Student: The target is an OmpR/PhoB-type domain-containing protein from Phytohabitans: MLRWLDREVELTRLEHDFLHRLLDAPGQVLTYERLHLEVWGNQHLGRGSDIHSVVRRVRRKLAEVQAAATIHAVRGVGFRLTAA

The starting minibinder is: SEEEIRELERQIDETQDEIVALDRAIFGLEIAEIPPSPPTRAVIRAKTAAADELDREKRRLERELRAAQ

Predicted starting complex, target first:
């Protein structure tokens, strides 16, 4: 469950783990490789686990709870999160 | 029936392929121009909404598949 102020939304395991890696390193760019290793591990999780799809779903859920946080794509590197 | 299950699985796969294509296109637009111009941001918003709608459709199909099993 993602909770921000008085709003809530459910997260899948991947969504939760992805978001928490970014939250644990605010402003830091986490590489695609690091995110794959730490969130997906060495397992092939099938369709629906594409990192770009996870990012879109997490962004949508952050917006649903009106969280003041933005996930940025960093060309050729990975992703980072900033709090507004 | 097995036929219904196979058709639902095919539809789920097709929907998932469309979602991934949209999400990769969104990513490509986000990094092609930093920051994206207002017209590019509008395209990103439209594709994001389309992918979100397909996700909802995929979840509906997945529920239907579970019910058929």
């Amino acid at each position: 469950m993602l909770r921000w102020l008085d709003r809530e939304v459910e997260l899948t395991r991947l969504e939760h783990d992805f978001l928490h890696r970014l939250l644990d390193a605010p402003g830091q760019v986490l590489t695609y490789e690091r995110l794959h290793l730490e969130v997906w591990g060495n397992q092939h999780l099938g369709r629906g686990s594409d990192i770009h799809s996870v990012v879109r779903r997490v962004r949508r859920k952050l917006a649903e709870v009106q969280a003041a946080a933005t996930i940025h794509a960093v060309r050729g590197v990975g992703f980072r999160l900033t709090a507004a | 029936s097995e036929e219904e299950i196979r058709e639902l699985e095919r539809q789920i796969d097709e929907t998932q392929d469309e979602i991934v294509a949209l999400d990769r296109a969104i990513f490509g637009l986000e990094i092609a121009e930093i920051p994206p111009s207002p017209p590019t941001r509008a395209v990103i918003r439209a594709k994001t909404a389309a992918a979100d709608e397909l996700d909802r459709e995929k979840r509906r199909l997945e529920r239907e598949l579970r019910a058929a099993q």

Tutor: Every structure and binding outcome here is computed rather than measured.

Student: How does the first candidate, V20Y/D55W, fare?

Tutor: Predicted affinity falls sharply. In the starting binder, V20 rests against target D50, and D55 forms a salt bridge with target R56. The candidate has no reliably modelled binding position. Crowding by the rings or loss of the charge could be responsible, but the swaps are not separated. The start remains the working design.

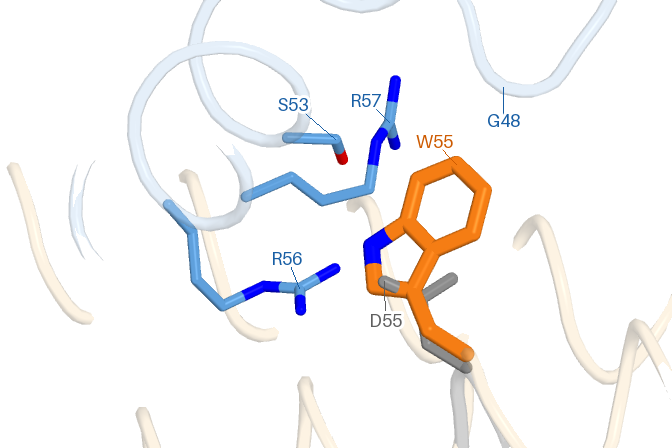
D55W overlaid on the earlier pose, with the old side chain gray, the new one orange, and target G48, S53, R56 and R57 blue. In every panel, a dashed line is a polar contact in that particular model; a bond that most other predictions lack is treated as absent in the text.

Student: What about D23T/E30D?

Tutor: That is a large predicted loss, and it is dropped. Binder D23 lies against target H52, S53 and R56, hydrogen bonding to the serine and pairing with the arginine. Binder E30 pairs with target R59. The new contacts are uncertain, but threonine removes one charge and aspartate shortens the other's reach, so both salt bridges may suffer.

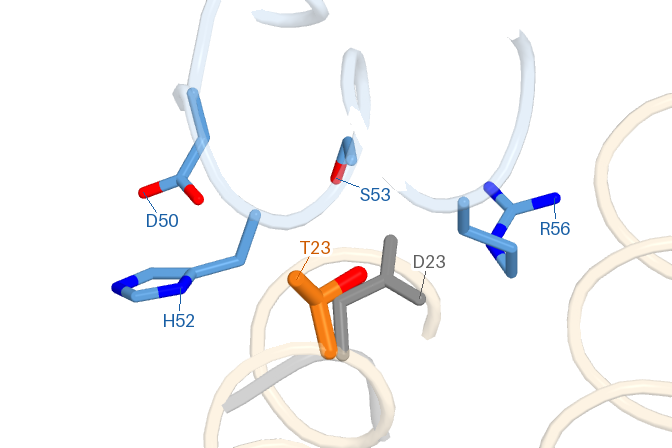
D23T overlaid on the earlier pose, near target D50, H52, S53 and R56.

Student: And D55Q alone?

Tutor: It is expected to hurt badly and is not kept. Glutamine is polar but neutral, so it cannot preserve the salt bridge to target R56. With no dependable complex even for this modest swap, the charge probably matters, which would also fit the earlier tryptophan result.

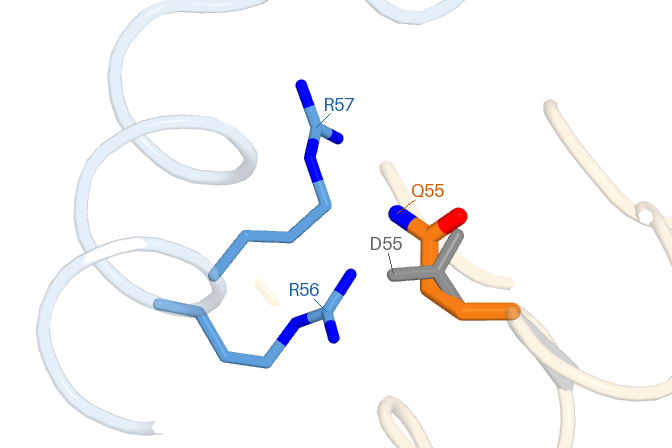
D55Q on the earlier pose, beside target R56 and R57.

Student: What happens with F27Y/D55M?

Tutor: The pair is predicted to be very damaging, so the working design stands. Binder F27 sits among target Y32, H52, A73 and F79, and where an added hydroxyl would go is unresolved. Methionine again removes the acid facing target R56. That could explain the whole loss, so tyrosine cannot be judged.

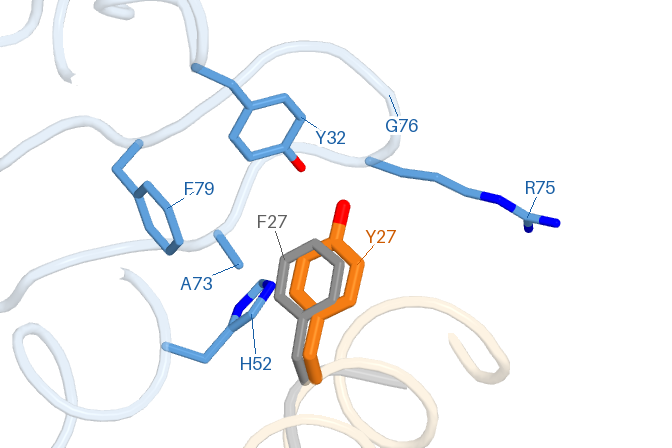
F27Y on the earlier pose, among target Y32, H52, A73 and F79.

Student: How does I19Y/I31V do?

Tutor: Predicted affinity drops steeply, and neither swap stays. Binder I19 only grazes target S53 and R56, while I31 leans on target R75. The candidate cannot be placed with confidence. A tyrosine might crowd the nearby contacts of binder D23, or valine might offer too little surface, but both are guesses.

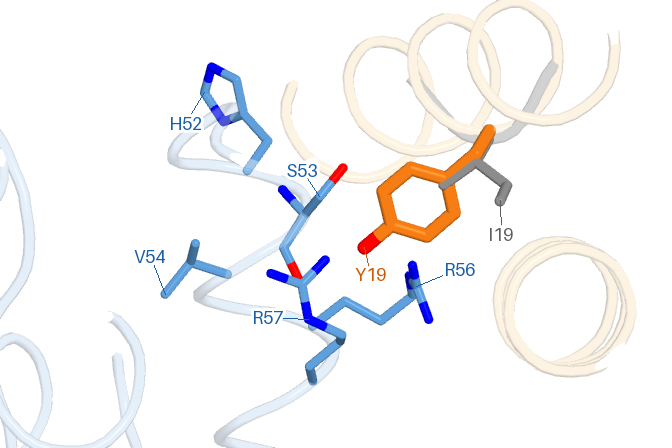
I19Y on the earlier pose, near target H52, S53, R56 and R57.

Student: What does I31L do?

Tutor: It is predicted to be advantageous and joins the working design. Leucine keeps the contact with target R75 and also reaches A73. Elsewhere, binder F27 trades target Y32 for V55 and R59, and binder D52 gains a salt bridge to target R60. Moving the side chain's branch away from the backbone may let the helix settle differently.

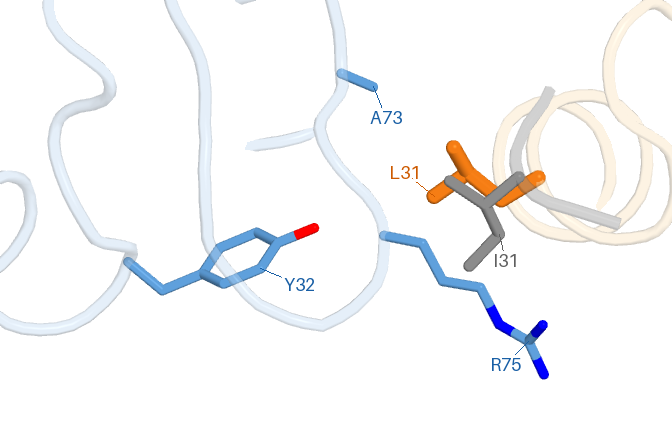
I31L with target Y32, A73 and R75.

Student: And E9N/F27I on top of that?

Tutor: Predicted affinity rises greatly, and both are carried forward. Binder E9 has no steady partner, whereas N9 hydrogen bonds to target R47. I27 retains target H52 and A73 but gives up the ring's contacts with V55, R59 and F79. Binder R24 now meets target H52 and binder L31 meets target V74, while binder D52 lies less snugly against target R60. A smaller hydrophobic residue may seat the first helix better, though the credit cannot be divided between the swaps.

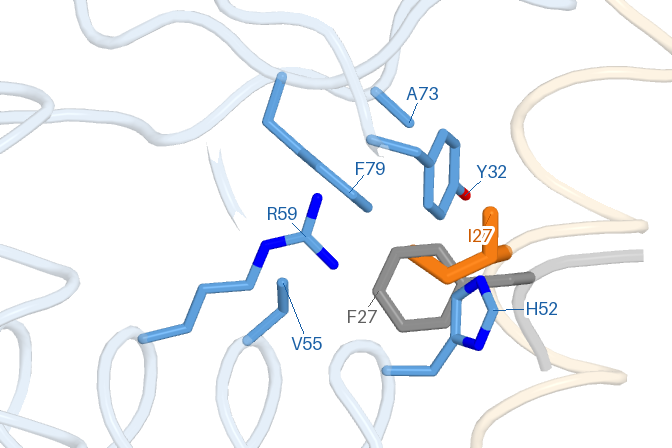
F27I with target H52, V55, R59, A73 and F79.

Student: What comes of D52E?

Tutor: A predicted gain, which enters the working design. Binder D52 has salt bridges to target R56 and R60, while the longer E52 simply lies against R60. The contacts do not explain the improvement. Glutamate generally suits a helix better than aspartate, which might contribute.

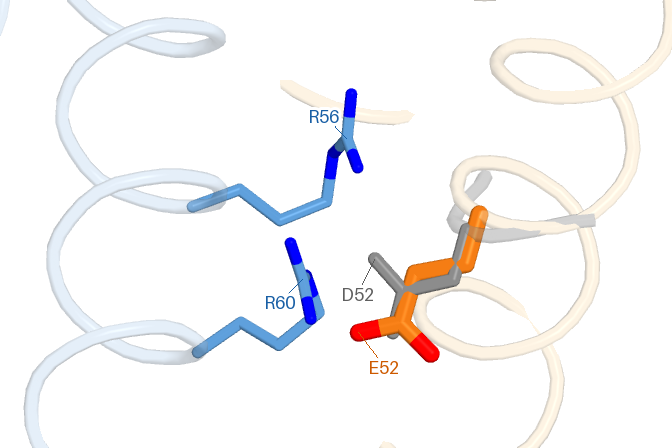
D52E beside target R56 and R60.

Student: How about R59W in the binder's second helix?

Tutor: It is predicted to be tolerated, with little change, and is not adopted. The arginine only brushes target R57, and tryptophan finds no lasting contact. A large hydrophobic surface presumably adds little without something to cover.

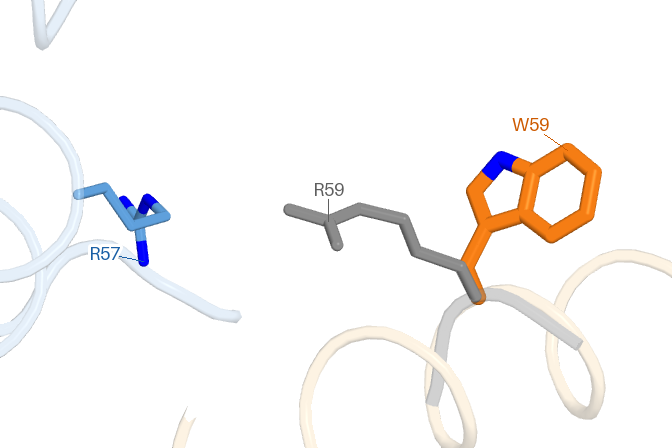
Binder R59W near target R57.

Student: What is the outcome for Q16N/L31T?

Tutor: This pair is expected to help, and both are kept. Like the glutamine before it, binder N16 touches target R47, but it adds a hydrogen bond to the backbone of target G48. T31 stays against target A73 and R75, losing the V74 contact and a backbone hydrogen bond to R75. Binder E30 also gains contact with target A73. The shorter amide may suit the target's loop, but neither swap is isolated.

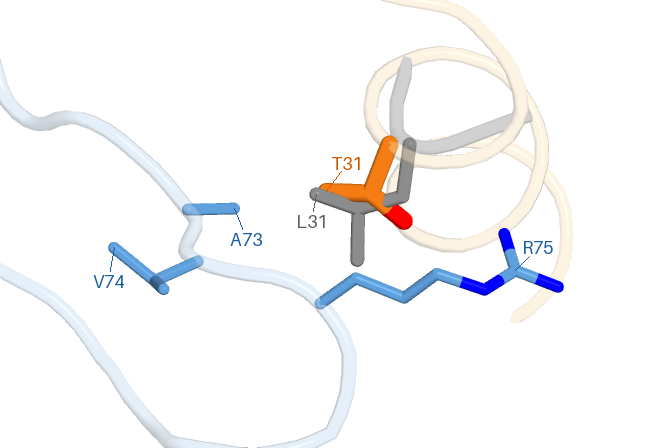
L31T with target A73, V74 and R75.

Student: What about D23W?

Tutor: It brings a heavy predicted loss and is discarded. The aspartate's hydrogen bond to target S53 and salt bridge to R56 give way to a complex too uncertain to read. Tryptophan lacks the charge and is probably too bulky for this polar spot.

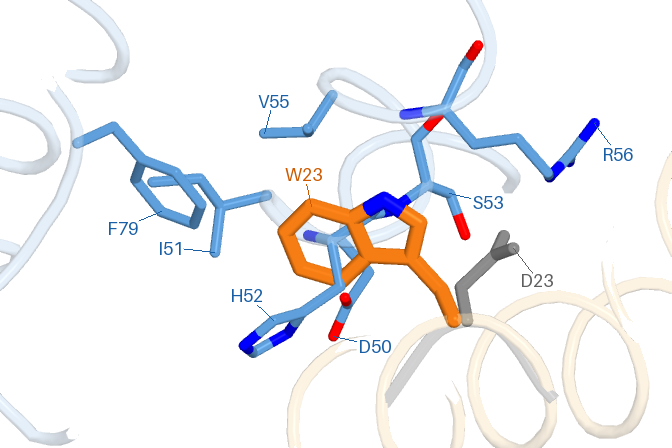
D23W on the earlier pose, near target D50, H52, S53 and R56.

Student: And T31V?

Tutor: Predicted affinity holds about level, so threonine stays. The similarly shaped valine touches the same target residues, A73 and R75, although binder E30 loses its contact with A73. The hydroxyl therefore seems dispensable. This also casts suspicion on tyrosine in I19Y/I31V, though the surrounding design differs.

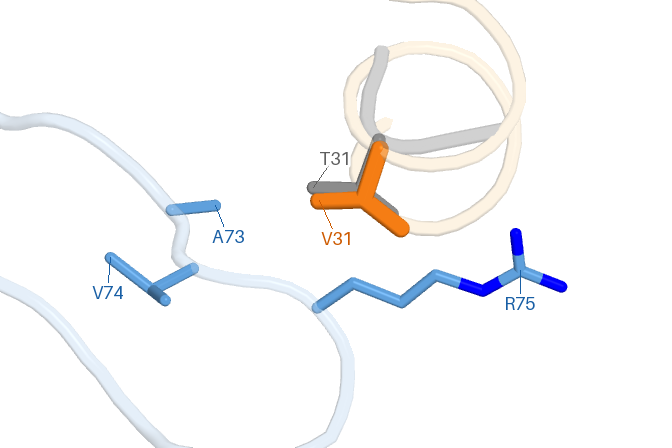
T31V with target A73, V74 and R75.

Student: How does N9D/D23L turn out?

Tutor: It is expected to hurt severely, leaving the working design unchanged. Binder N9 hydrogen bonds to target R47, and D23 engages target H52, S53 and R56. No trustworthy arrangement emerges for their replacements. Leucine can supply neither of D23's polar bonds, making it the likelier cause, but N9D is not tested alone.

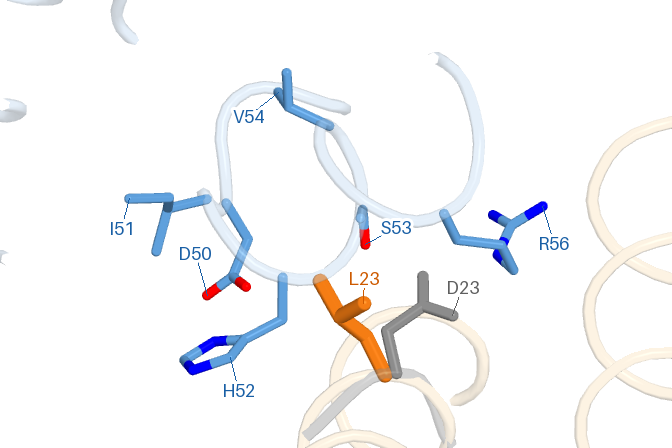
D23L on the earlier pose, near target D50, H52, S53 and R56.

Student: What does A32Y do on the binder?

Tutor: It is predicted to be roughly neutral and is not taken up. Alanine and tyrosine both merely skim target R75. Binder G28 gains a backbone hydrogen bond to that arginine, and binder E52 a salt bridge to target R56, yet these additions bring no clear predicted benefit.

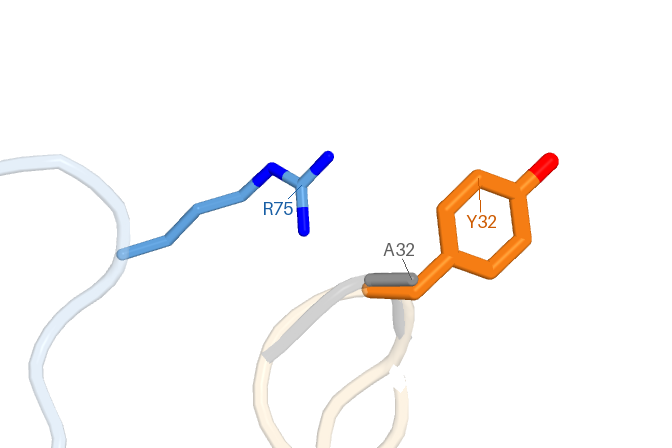
Binder A32Y beside target R75.

Student: And D23N?

Tutor: Predicted affinity plunges, so aspartate stays. Asparagine is nearly the same size and could still hydrogen bond to target S53, but it cannot form the salt bridge with R56, and the binder no longer has a reliable placement. This points to the charge, which threonine, tryptophan and leucine also lack.

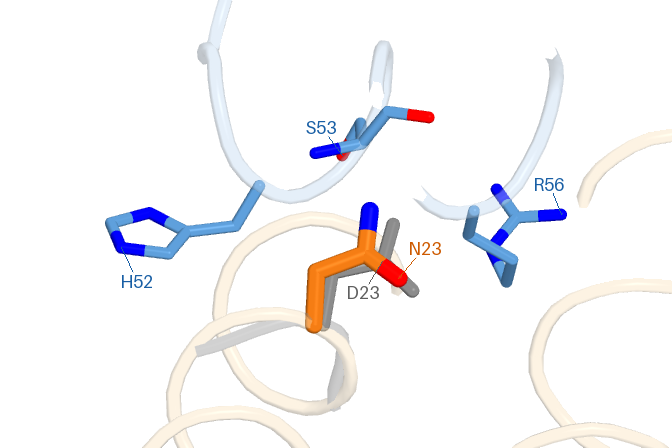
D23N on the earlier pose, beside target H52, S53 and R56.

Student: What happens with I27E/E52K?

Tutor: The combination is predicted to be highly damaging and is set aside. Binder I27 covers target H52 and A73, and binder E52 lies against target R60. The new contacts cannot be established. Partly burying a glutamate could be costly, as could putting lysine beside arginine, and either or both may be responsible.

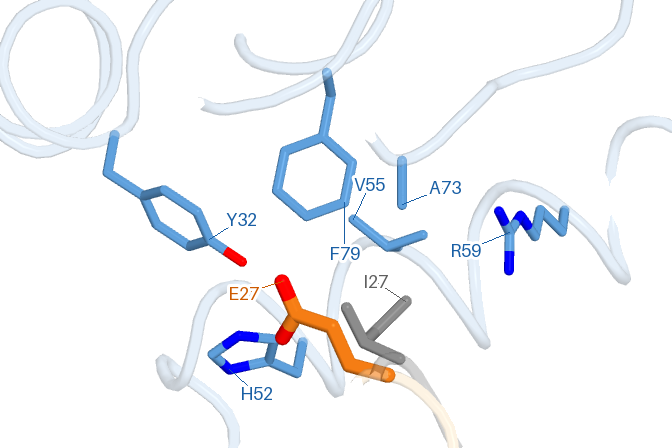
I27E on the earlier pose, among target H52, V55, R59, A73 and F79.

Student: Which design is best overall?

Tutor: The one carrying E9N/Q16N/F27I/I31T/D52E, a large predicted gain over the start, with a confidently modelled interface: SEEEIRELNRQIDETNDEIVALDRAIIGLETAEIPPSPPTRAVIRAKTAAAEELDREKRRLERELRAAQ

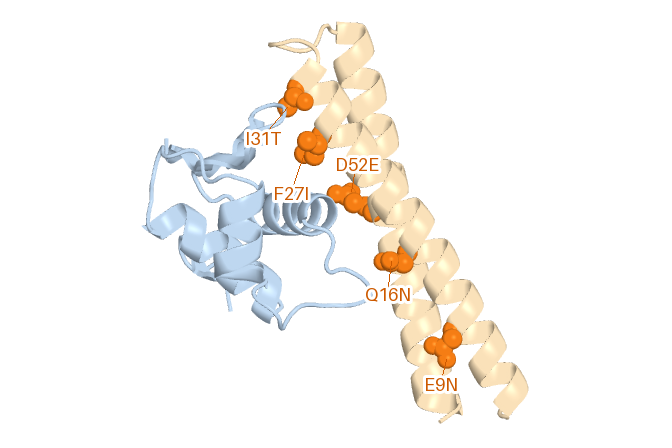
The whole final complex, with the target pale blue, the binder pale orange, and side chains that differ from the start as orange spheres.

Student: So what does this target want from a binder?

Tutor: The predictions favor well-placed acids facing its arginines. The clearest cases are binder D23 and D55, both paired with target R56, where even a neutral amide causes a large predicted loss. Binder D13 and E30 pair with target R47 and R59 respectively, and binder R24 pairs with target D50, which binder V20 also touches. Their individual importance is untested.

Along the first helix, the favored design has asparagines at 9 and 16, hydrogen bonding to the target's R47 and G48 loop, and a compact hydrophobic isoleucine at 27 against target H52 and A73, though each comes from a paired swap. At binder 31, threonine or valine suits target A73 and R75. On the second helix, glutamate is preferred to aspartate at 52, beside target R60.

Above all, the predictions argue against removing the charge at binder 23 or 55, or combining an acid at 27 with a base at 52. Aromatic residues at binder 19 and 20 are suspect, though seen only in pairs, and those at the peripheral positions 32 and 59 offer no expected gain.